Interviewer: What is the target, and where does the binder sit on it?

Designer: It is a SWIM-type domain-containing protein, or possibly one domain of it, from a Thermoprotei archaeon. The site is mostly helical, with leucines among positively charged side chains, and takes in nearby strands and loops.

Interviewer: The target sequence is: MEREACTTLSQISEDALRLALAKLRARFRGKSKAWLKRCAKRLKDVQRVDVDSWAVKGRPELGDRYPSYLVRVIDGRYRCSCHSPYRPYAAKRRRSVCSHVGSVVLYRLVKRLGGLGDA

The starting binder, a nanobody numbered sequentially along its chain, is: QVQLVESGGGLVQTGDSLRLSCAASGRTFSLDIMGWFRQAPGKERELVAAIDTGTGTPYYADFAKGRFTISRDNAKNMLYLRMSSLKPEDTAVYYCAAISWDDGLGVNDLKTYWGQGTQVTVSS

Predicted starting complex, target first:
């Protein structure tokens, strides 16, 4: 998969991205290759909006219904607005990590490998 | 709770070789990536080399390929960078770094640990 991830961040090497993708796959072994590709496609859409929060631009071609998603770390755990708190059982993770969360994890790893510290 | 301590820096001449060492202590069994970064005065910190601690696969910046070798001794919790054919542009503070998923309390957060750095100066 060719990525535009380095167009605005020239200090992030292709090797750093490859390492980050390998570690993401190893961490989330129950996820498909298609899920991993979606995380990679979303990388350009991730923007840090607070110390523990990231916005991920919605993409209809990736199945998104909203223009933006909020991913937060709360008590050391990732939460995404795609697991809406407005559903009766939204607090319960269904043993699934969405590709919005996966893209934020990937983004943070890439930034750290680029020497930018925690992003 | 990982501490990283670099050693082996110093003043060398163009063409020399130098081996940097990084001793890791603390909860090192969960480290996922270890690497070397460098920062020259007035420049941003940049990756030199990294190693996947699970597979041992190394990754190198373009300027390091063919001249530098990263390696790790898992039993001793040591990370090494062998630098050969050193040039004045390699002059920088070299930092050991490690990245882990912080899973000790059931969290999936990334943690990055940095050493304090060791100076490498290459004279012409």
């Amino acid at each position: 998969m060719e990525r535009e991830a380095c167009t605005t961040l020239s200090q992030i090497s292709e090797d750093a991205l490859r390492l980050a993708l390998a570690k993401l796959r190893a961490r989330f072994r129950g996820k498909s290759k298609a899920w991993l590709k979606r995380c990679a496609k979303r990388l350009k859409d991730v923007q840090r909006v607070d110390v523990d929060s990231w916005a991920v631009k919605g993409r209809p071609e990736l199945g998104d219904r909203y223009p933006s998603y909020l991913v937060r770390v709360i008590d050391g755990r990732y939460r995404c607005s795609c697991h809406s708190p407005y559903r009766p059982y939204a607090a319960k993770r269904r043993r699934s990590v969405c590709s919005h969360v996966g893209s934020v994890v990937l983004y943070r790893l890439v930034k750290r490998l680029g020497g930018l510290g925690d992003a | 709770q990982v501490q990283l301590v670099e050693s082996g820096g110093g003043l060398v001449q163009t063409g020399d070789s130098l081996r940097l060492s990084c001793a890791a202590s603390g909860r090192t069994f969960s480290l996922d990536i270890m690497g070397w970064f460098r920062q020259a005065p007035g420049k941003e910190r940049e990756l030199v080399a990294a190693i996947d601690t699970g597979t041992g696969t190394p990754y190198y910046a373009d300027f390091a390929k063919g001249r530098f070798t990263i390696s790790r001794d898992n039993a001793k919790n040591m990370l090494y960078l062998r630098m050969s054919s050193l040039k004045p542009e390699d002059t920088a503070v070299y930092y050991c770094a490690a990245i882990s998923w912080d899973d000790g309390l059931g969290v999936n957060d990334l943690k990055t640990y940095w050493g304090q750095g060791t100076q490498v100066t290459v004279s012409s």

How firm is the evidence?

Designer: All structures and binding effects here are computed, and only experiments could confirm them.

Interviewer: Would the D32N mutant be predicted to bind less well than the starting design?

Designer: Yes, less well. Asp32 in the binder's CDR1 forms a salt bridge and a backbone hydrogen bond with target Lys23. The mutant has no reliable pose, but asparagine is similar in size and neutral, so the charge probably matters.

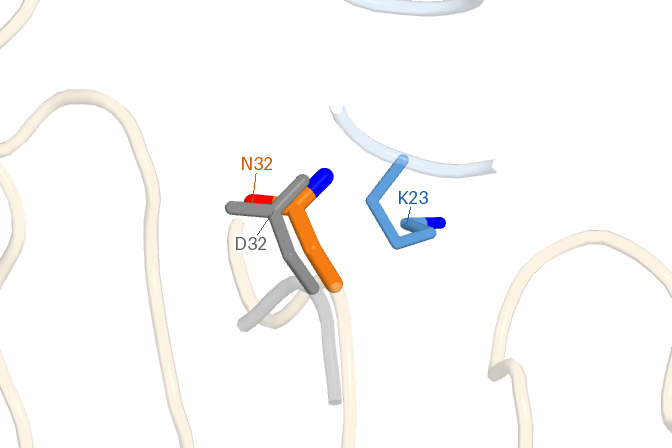
D32N is shown by target Lys23, with the old side chain gray, the new one orange and target residues blue. Dashes in these pictures mark polar contacts in a single prediction; the text goes by what most predictions agree on, which may be fewer bonds.

Interviewer: Which way does T112P move predicted binding?

Designer: Sharply downward. Thr112 in the binder's CDR3 only grazes target Arg112, and the mutant cannot be placed with confidence. Proline may distort the backbone, though such a faint contact explains little.

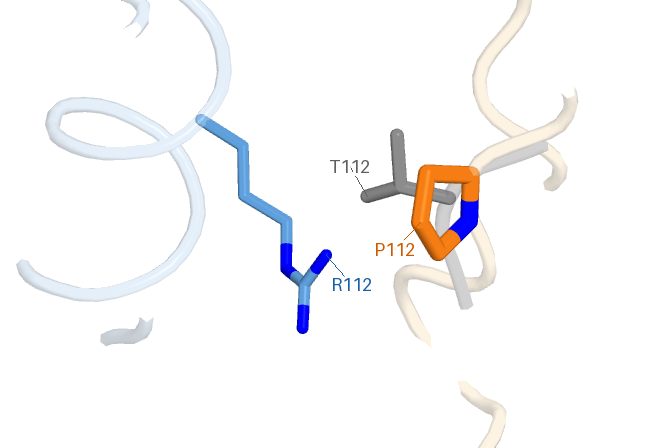
T112P is shown by target Arg112.

Interviewer: Does T112I enhance predicted binding?

Designer: No, it greatly reduces it, again without a dependable pose. Isoleucine branches like threonine but is larger and lacks the hydroxyl. Both substitutions remove polarity, so this position may prefer a polar side chain.

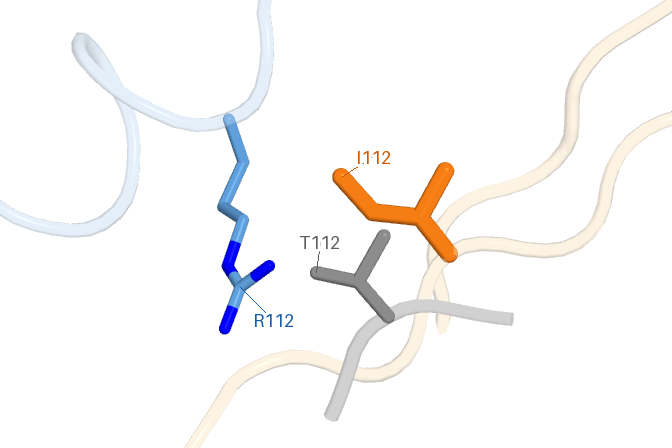
T112I is shown by target Arg112.

Interviewer: Is G106E expected to weaken binding?

Designer: No, it is expected to bind better, and becomes the running best. Gly106 in CDR3 just brushes target Arg77, whereas glutamate lies against target Arg94 and Val97 and hydrogen-bonds to the Arg94 backbone. That added reach into a basic region may outweigh the loss of the bonds from binder Asp103 and Asn108 to target Arg27.

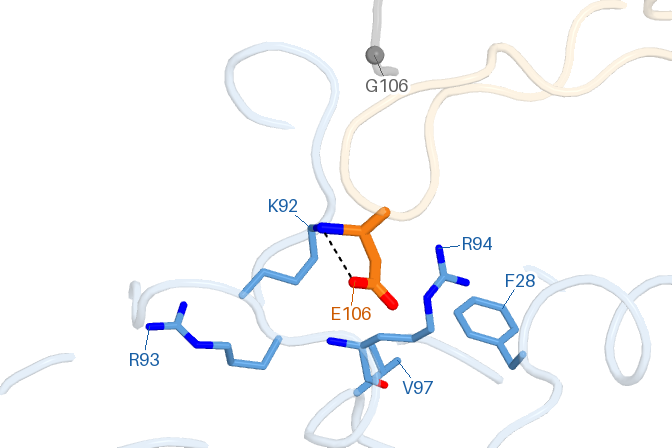
G106E is shown near target Arg94 and Val97, with the old binder laid onto the new pose.

Interviewer: In which direction does L105I/T112S shift the prediction?

Designer: Downward. In CDR3, isoleucine rests against target Arg77 as leucine does, and serine keeps the hydrogen bond that threonine now makes to target Arg112. Binder Tyr59 even gains contact with target Arg18, so the contacts don't account for the decline.

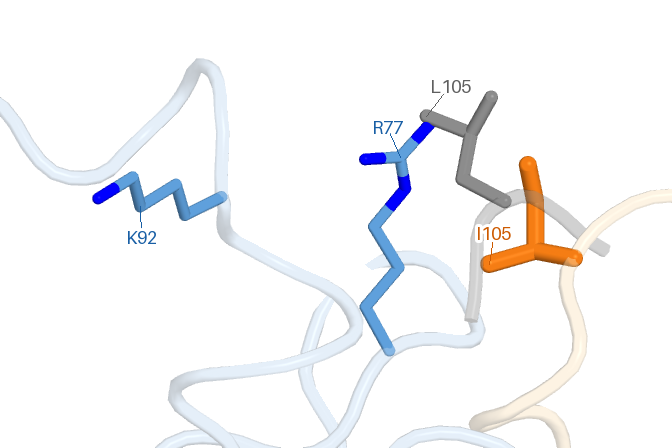
L105I is shown near target Arg77 and Lys92.

Interviewer: Does D52S/Y59E improve modelled binding?

Designer: No, it reduces it severely, and no trustworthy pose emerges. In CDR2, Asp52 pairs with target Lys23 and touches Leu19, while Tyr59 covers target Asp15 and Leu19. Serine gives up the charge, and glutamate replaces a ring with an acid beside another acid. Either could be responsible.

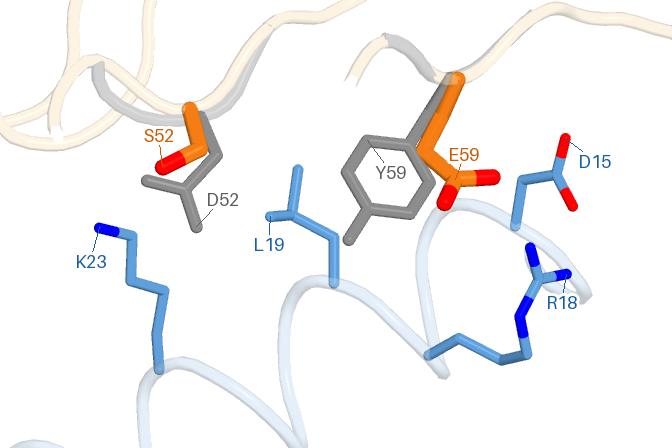
D52S/Y59E is shown near target Asp15, Arg18, Leu19 and Lys23, laid onto the earlier design's pose.

Interviewer: Would N108L be predicted to bind less well than the running best?

Designer: No, about as well, so it is not kept. Asn108 in CDR3 now only skims target Arg27, Gly76 and Tyr78. Leucine settles against target Arg27 and Phe28, and binder Tyr59 and Val107 add contacts, yet the extra packing brings no clear benefit.

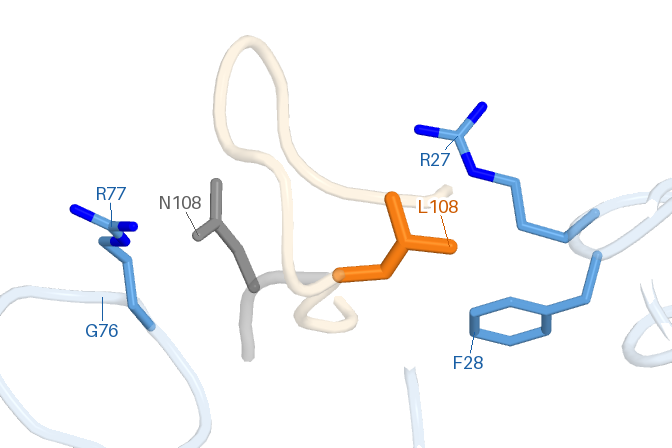
N108L is shown near target Arg27, Phe28, Gly76 and Arg77.

Interviewer: What direction does the prediction take for D52I?

Designer: Steeply downward, with no convincing pose. Isoleucine might suit target Leu19, but it cannot replace the salt bridge from binder Asp52 to target Lys23. As with binder Asp32, that lysine appears to need an acidic partner.

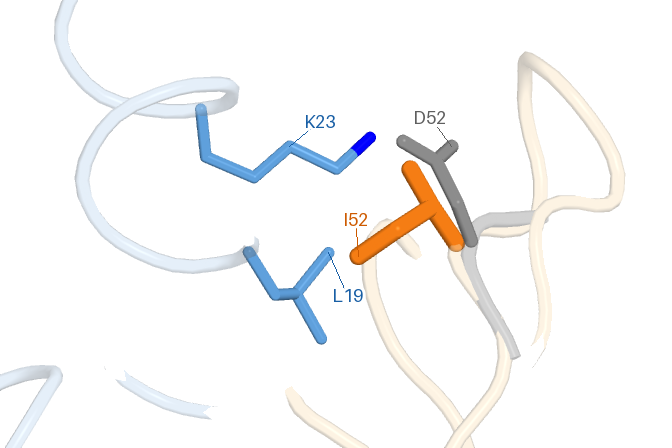
D52I is shown near target Leu19 and Lys23, laid onto the earlier design's pose.

Interviewer: Does I99R strengthen predicted binding?

Designer: No, it weakens it greatly. Ile99 in CDR3 sits against target Leu109 and Leu113. The mutant's pose is uncertain, but arginine would bring a long, charged chain onto a greasy patch near target Arg112, which is probably costly.

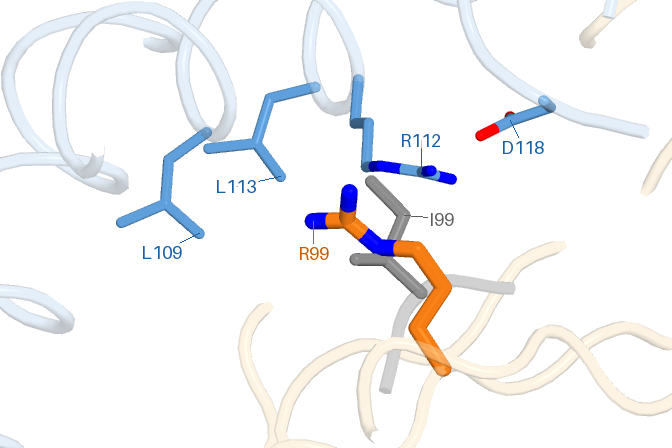
I99R is shown near target Leu109, Arg112, Leu113 and Asp118.

Interviewer: Would I33M/W101D be expected to bind less well?

Designer: Yes, far less well, with no settled pose. Ile33 in CDR1 nestles among target Leu19, Lys23, Leu109 and Leu113, and Trp101 in CDR3 covers target Lys23, Leu24, Arg27 and Val105. Losing the large ring is a plausible cause, but the more flexible methionine may also fit poorly.

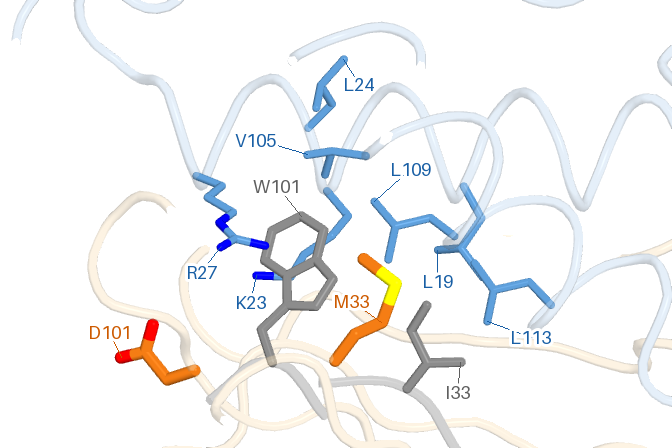
I33M/W101D is shown among target Leu19, Lys23, Leu24, Arg27, Val105, Leu109 and Leu113.

Interviewer: Which way does modelled binding go with L110W/T112D?

Designer: Upward, and both mutations join the running best. Leu110 in CDR3 contacts target Arg108, Leu109 and Arg112. Tryptophan keeps those contacts, reaches target Lys23 and Val105, and hydrogen-bonds to the Val105 backbone, while binder Trp101 leaves Lys23. Aspartate turns threonine's hydrogen bond with target Arg112 into a salt bridge. Both changes look helpful, but they arrive together.

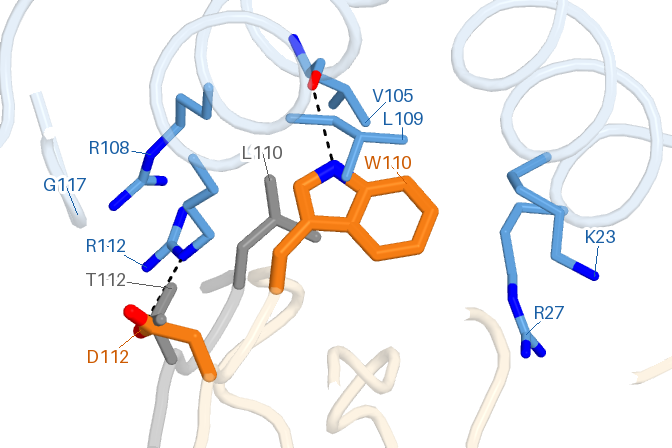
L110W/T112D is shown near target Lys23, Val105, Arg108, Leu109 and Arg112.

Interviewer: Does Y59H/D103E enhance computed binding?

Designer: No, it reduces it. Histidine in CDR2 hydrogen-bonds to the backbone of target Asp15 but drops tyrosine's contact with target Arg18. In CDR3, Asp103 scarcely reaches target Arg94, whereas glutamate pairs with target Arg27. Binder Trp101 gains target Phe28, but binder Asp32 loses its salt bridge to target Lys23, which may outweigh the gains.

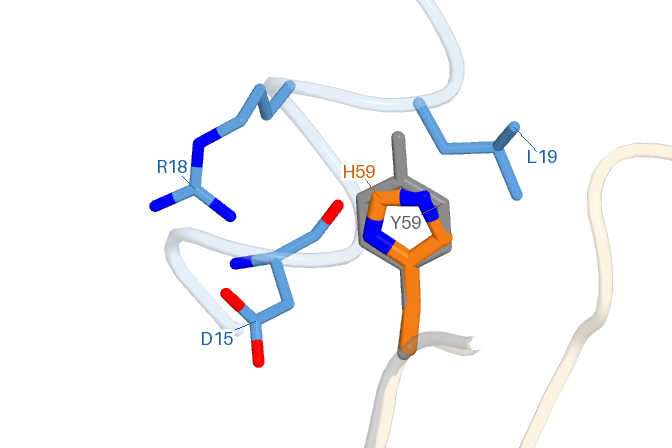
Y59H is shown near target Asp15, Arg18 and Leu19.

Interviewer: Is T57V/W110L predicted to bind less well than the running best?

Designer: Yes, much less well. Neither residue at CDR2 position 57 makes a lasting target contact. At binder position 110, leucine keeps only target Leu109 and loses both of tryptophan's hydrogen bonds. The pose shifts, and at target Arg27, binder Asp32 loses a salt bridge while binder Asp102 gains a backbone hydrogen bond. This points to the tryptophan, though an indirect effect of valine remains possible.

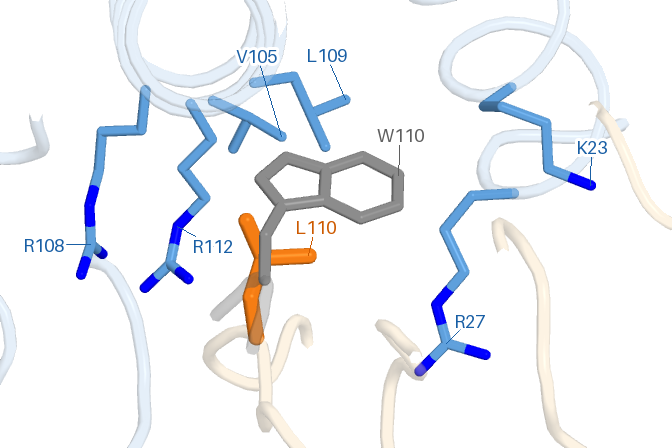
W110L is shown near target Lys23, Val105, Arg108, Leu109 and Arg112.

Interviewer: For N108P/D112T, what is the predicted direction?

Designer: Upward, giving a new running best. Binder Asn108 here hydrogen-bonds to target Gly76 and Tyr78. Proline instead lies against target Val73 and Gly76, with backbone hydrogen bonds to target Tyr78 and Arg108, and binder Val107 also reaches Val73. The restored threonine gives up the salt bridge to target Arg112, and binder Asp32 loses its bridge to target Arg27. Proline may brace CDR3 in a snug fit, but its effect isn't isolated.

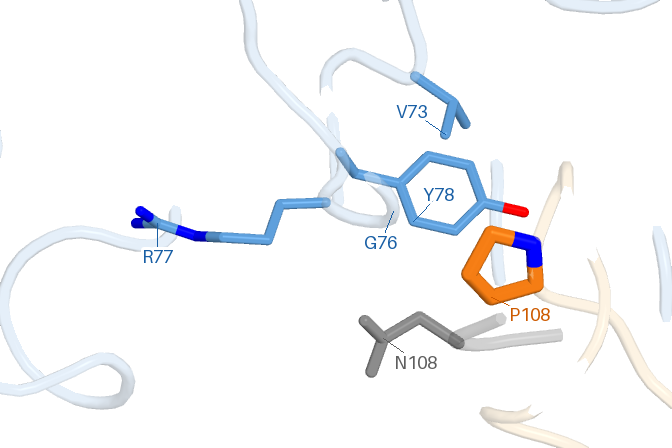
N108P is shown near target Val73, Gly76, Arg77 and Tyr78.

Interviewer: Does I33E/P108W improve predicted binding?

Designer: No, it lowers it drastically, leaving no credible pose. Glutamate replaces binder Ile33 against target Leu19 and Leu109, a poor setting for a charge despite nearby Lys23. Tryptophan may also be too bulky for proline's place beside target Val73 and Gly76. The two effects can't be separated.

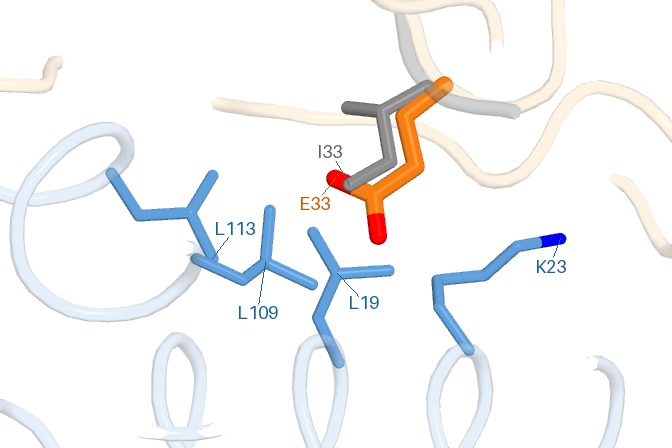
I33E is shown near target Leu19, Lys23, Leu109 and Leu113, laid onto the earlier design's pose.

Interviewer: Which design is best overall?

Designer: The one carrying G106E/N108P/L110W, which has a confidently modelled interface and is predicted to bind far better than the start. Its sequence is: QVQLVESGGGLVQTGDSLRLSCAASGRTFSLDIMGWFRQAPGKERELVAAIDTGTGTPYYADFAKGRFTISRDNAKNMLYLRMSSLKPEDTAVYYCAAISWDDGLEVPDWKTYWGQGTQVTVSS

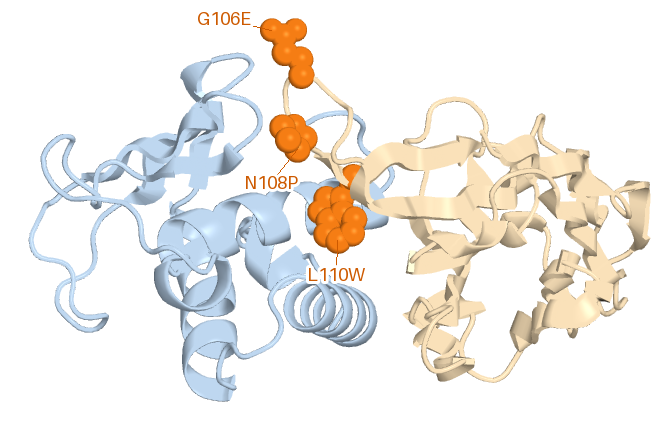
The final complex shows the target in pale blue and the binder in pale orange, with side chains that differ from the start as orange spheres.

Interviewer: What does this target want from a binder?

Designer: The predictions favor a hydrophobic center ringed by charge pairs. Binder Asp32 and Asp52 hold target Lys23, binder Asp109 pairs with target Arg108 and Arg112, and binder Lys65 meets target Asp15. Binder Ile33, Phe37, Tyr59 and Ile99 supply nonpolar or aromatic cover for target Leu19, Leu109 and Leu113.

In CDR3, they favor tryptophans at 101 and 110 against target Val105, and a compact proline at 108 by target Val73, though that evidence comes from paired mutations. Glutamate at binder position 106 helps on its own when introduced, but has no steady contact in the final model. Avoid neutralizing the acids at target Lys23, putting charge against the target's leucines, or placing proline or isoleucine at binder position 112.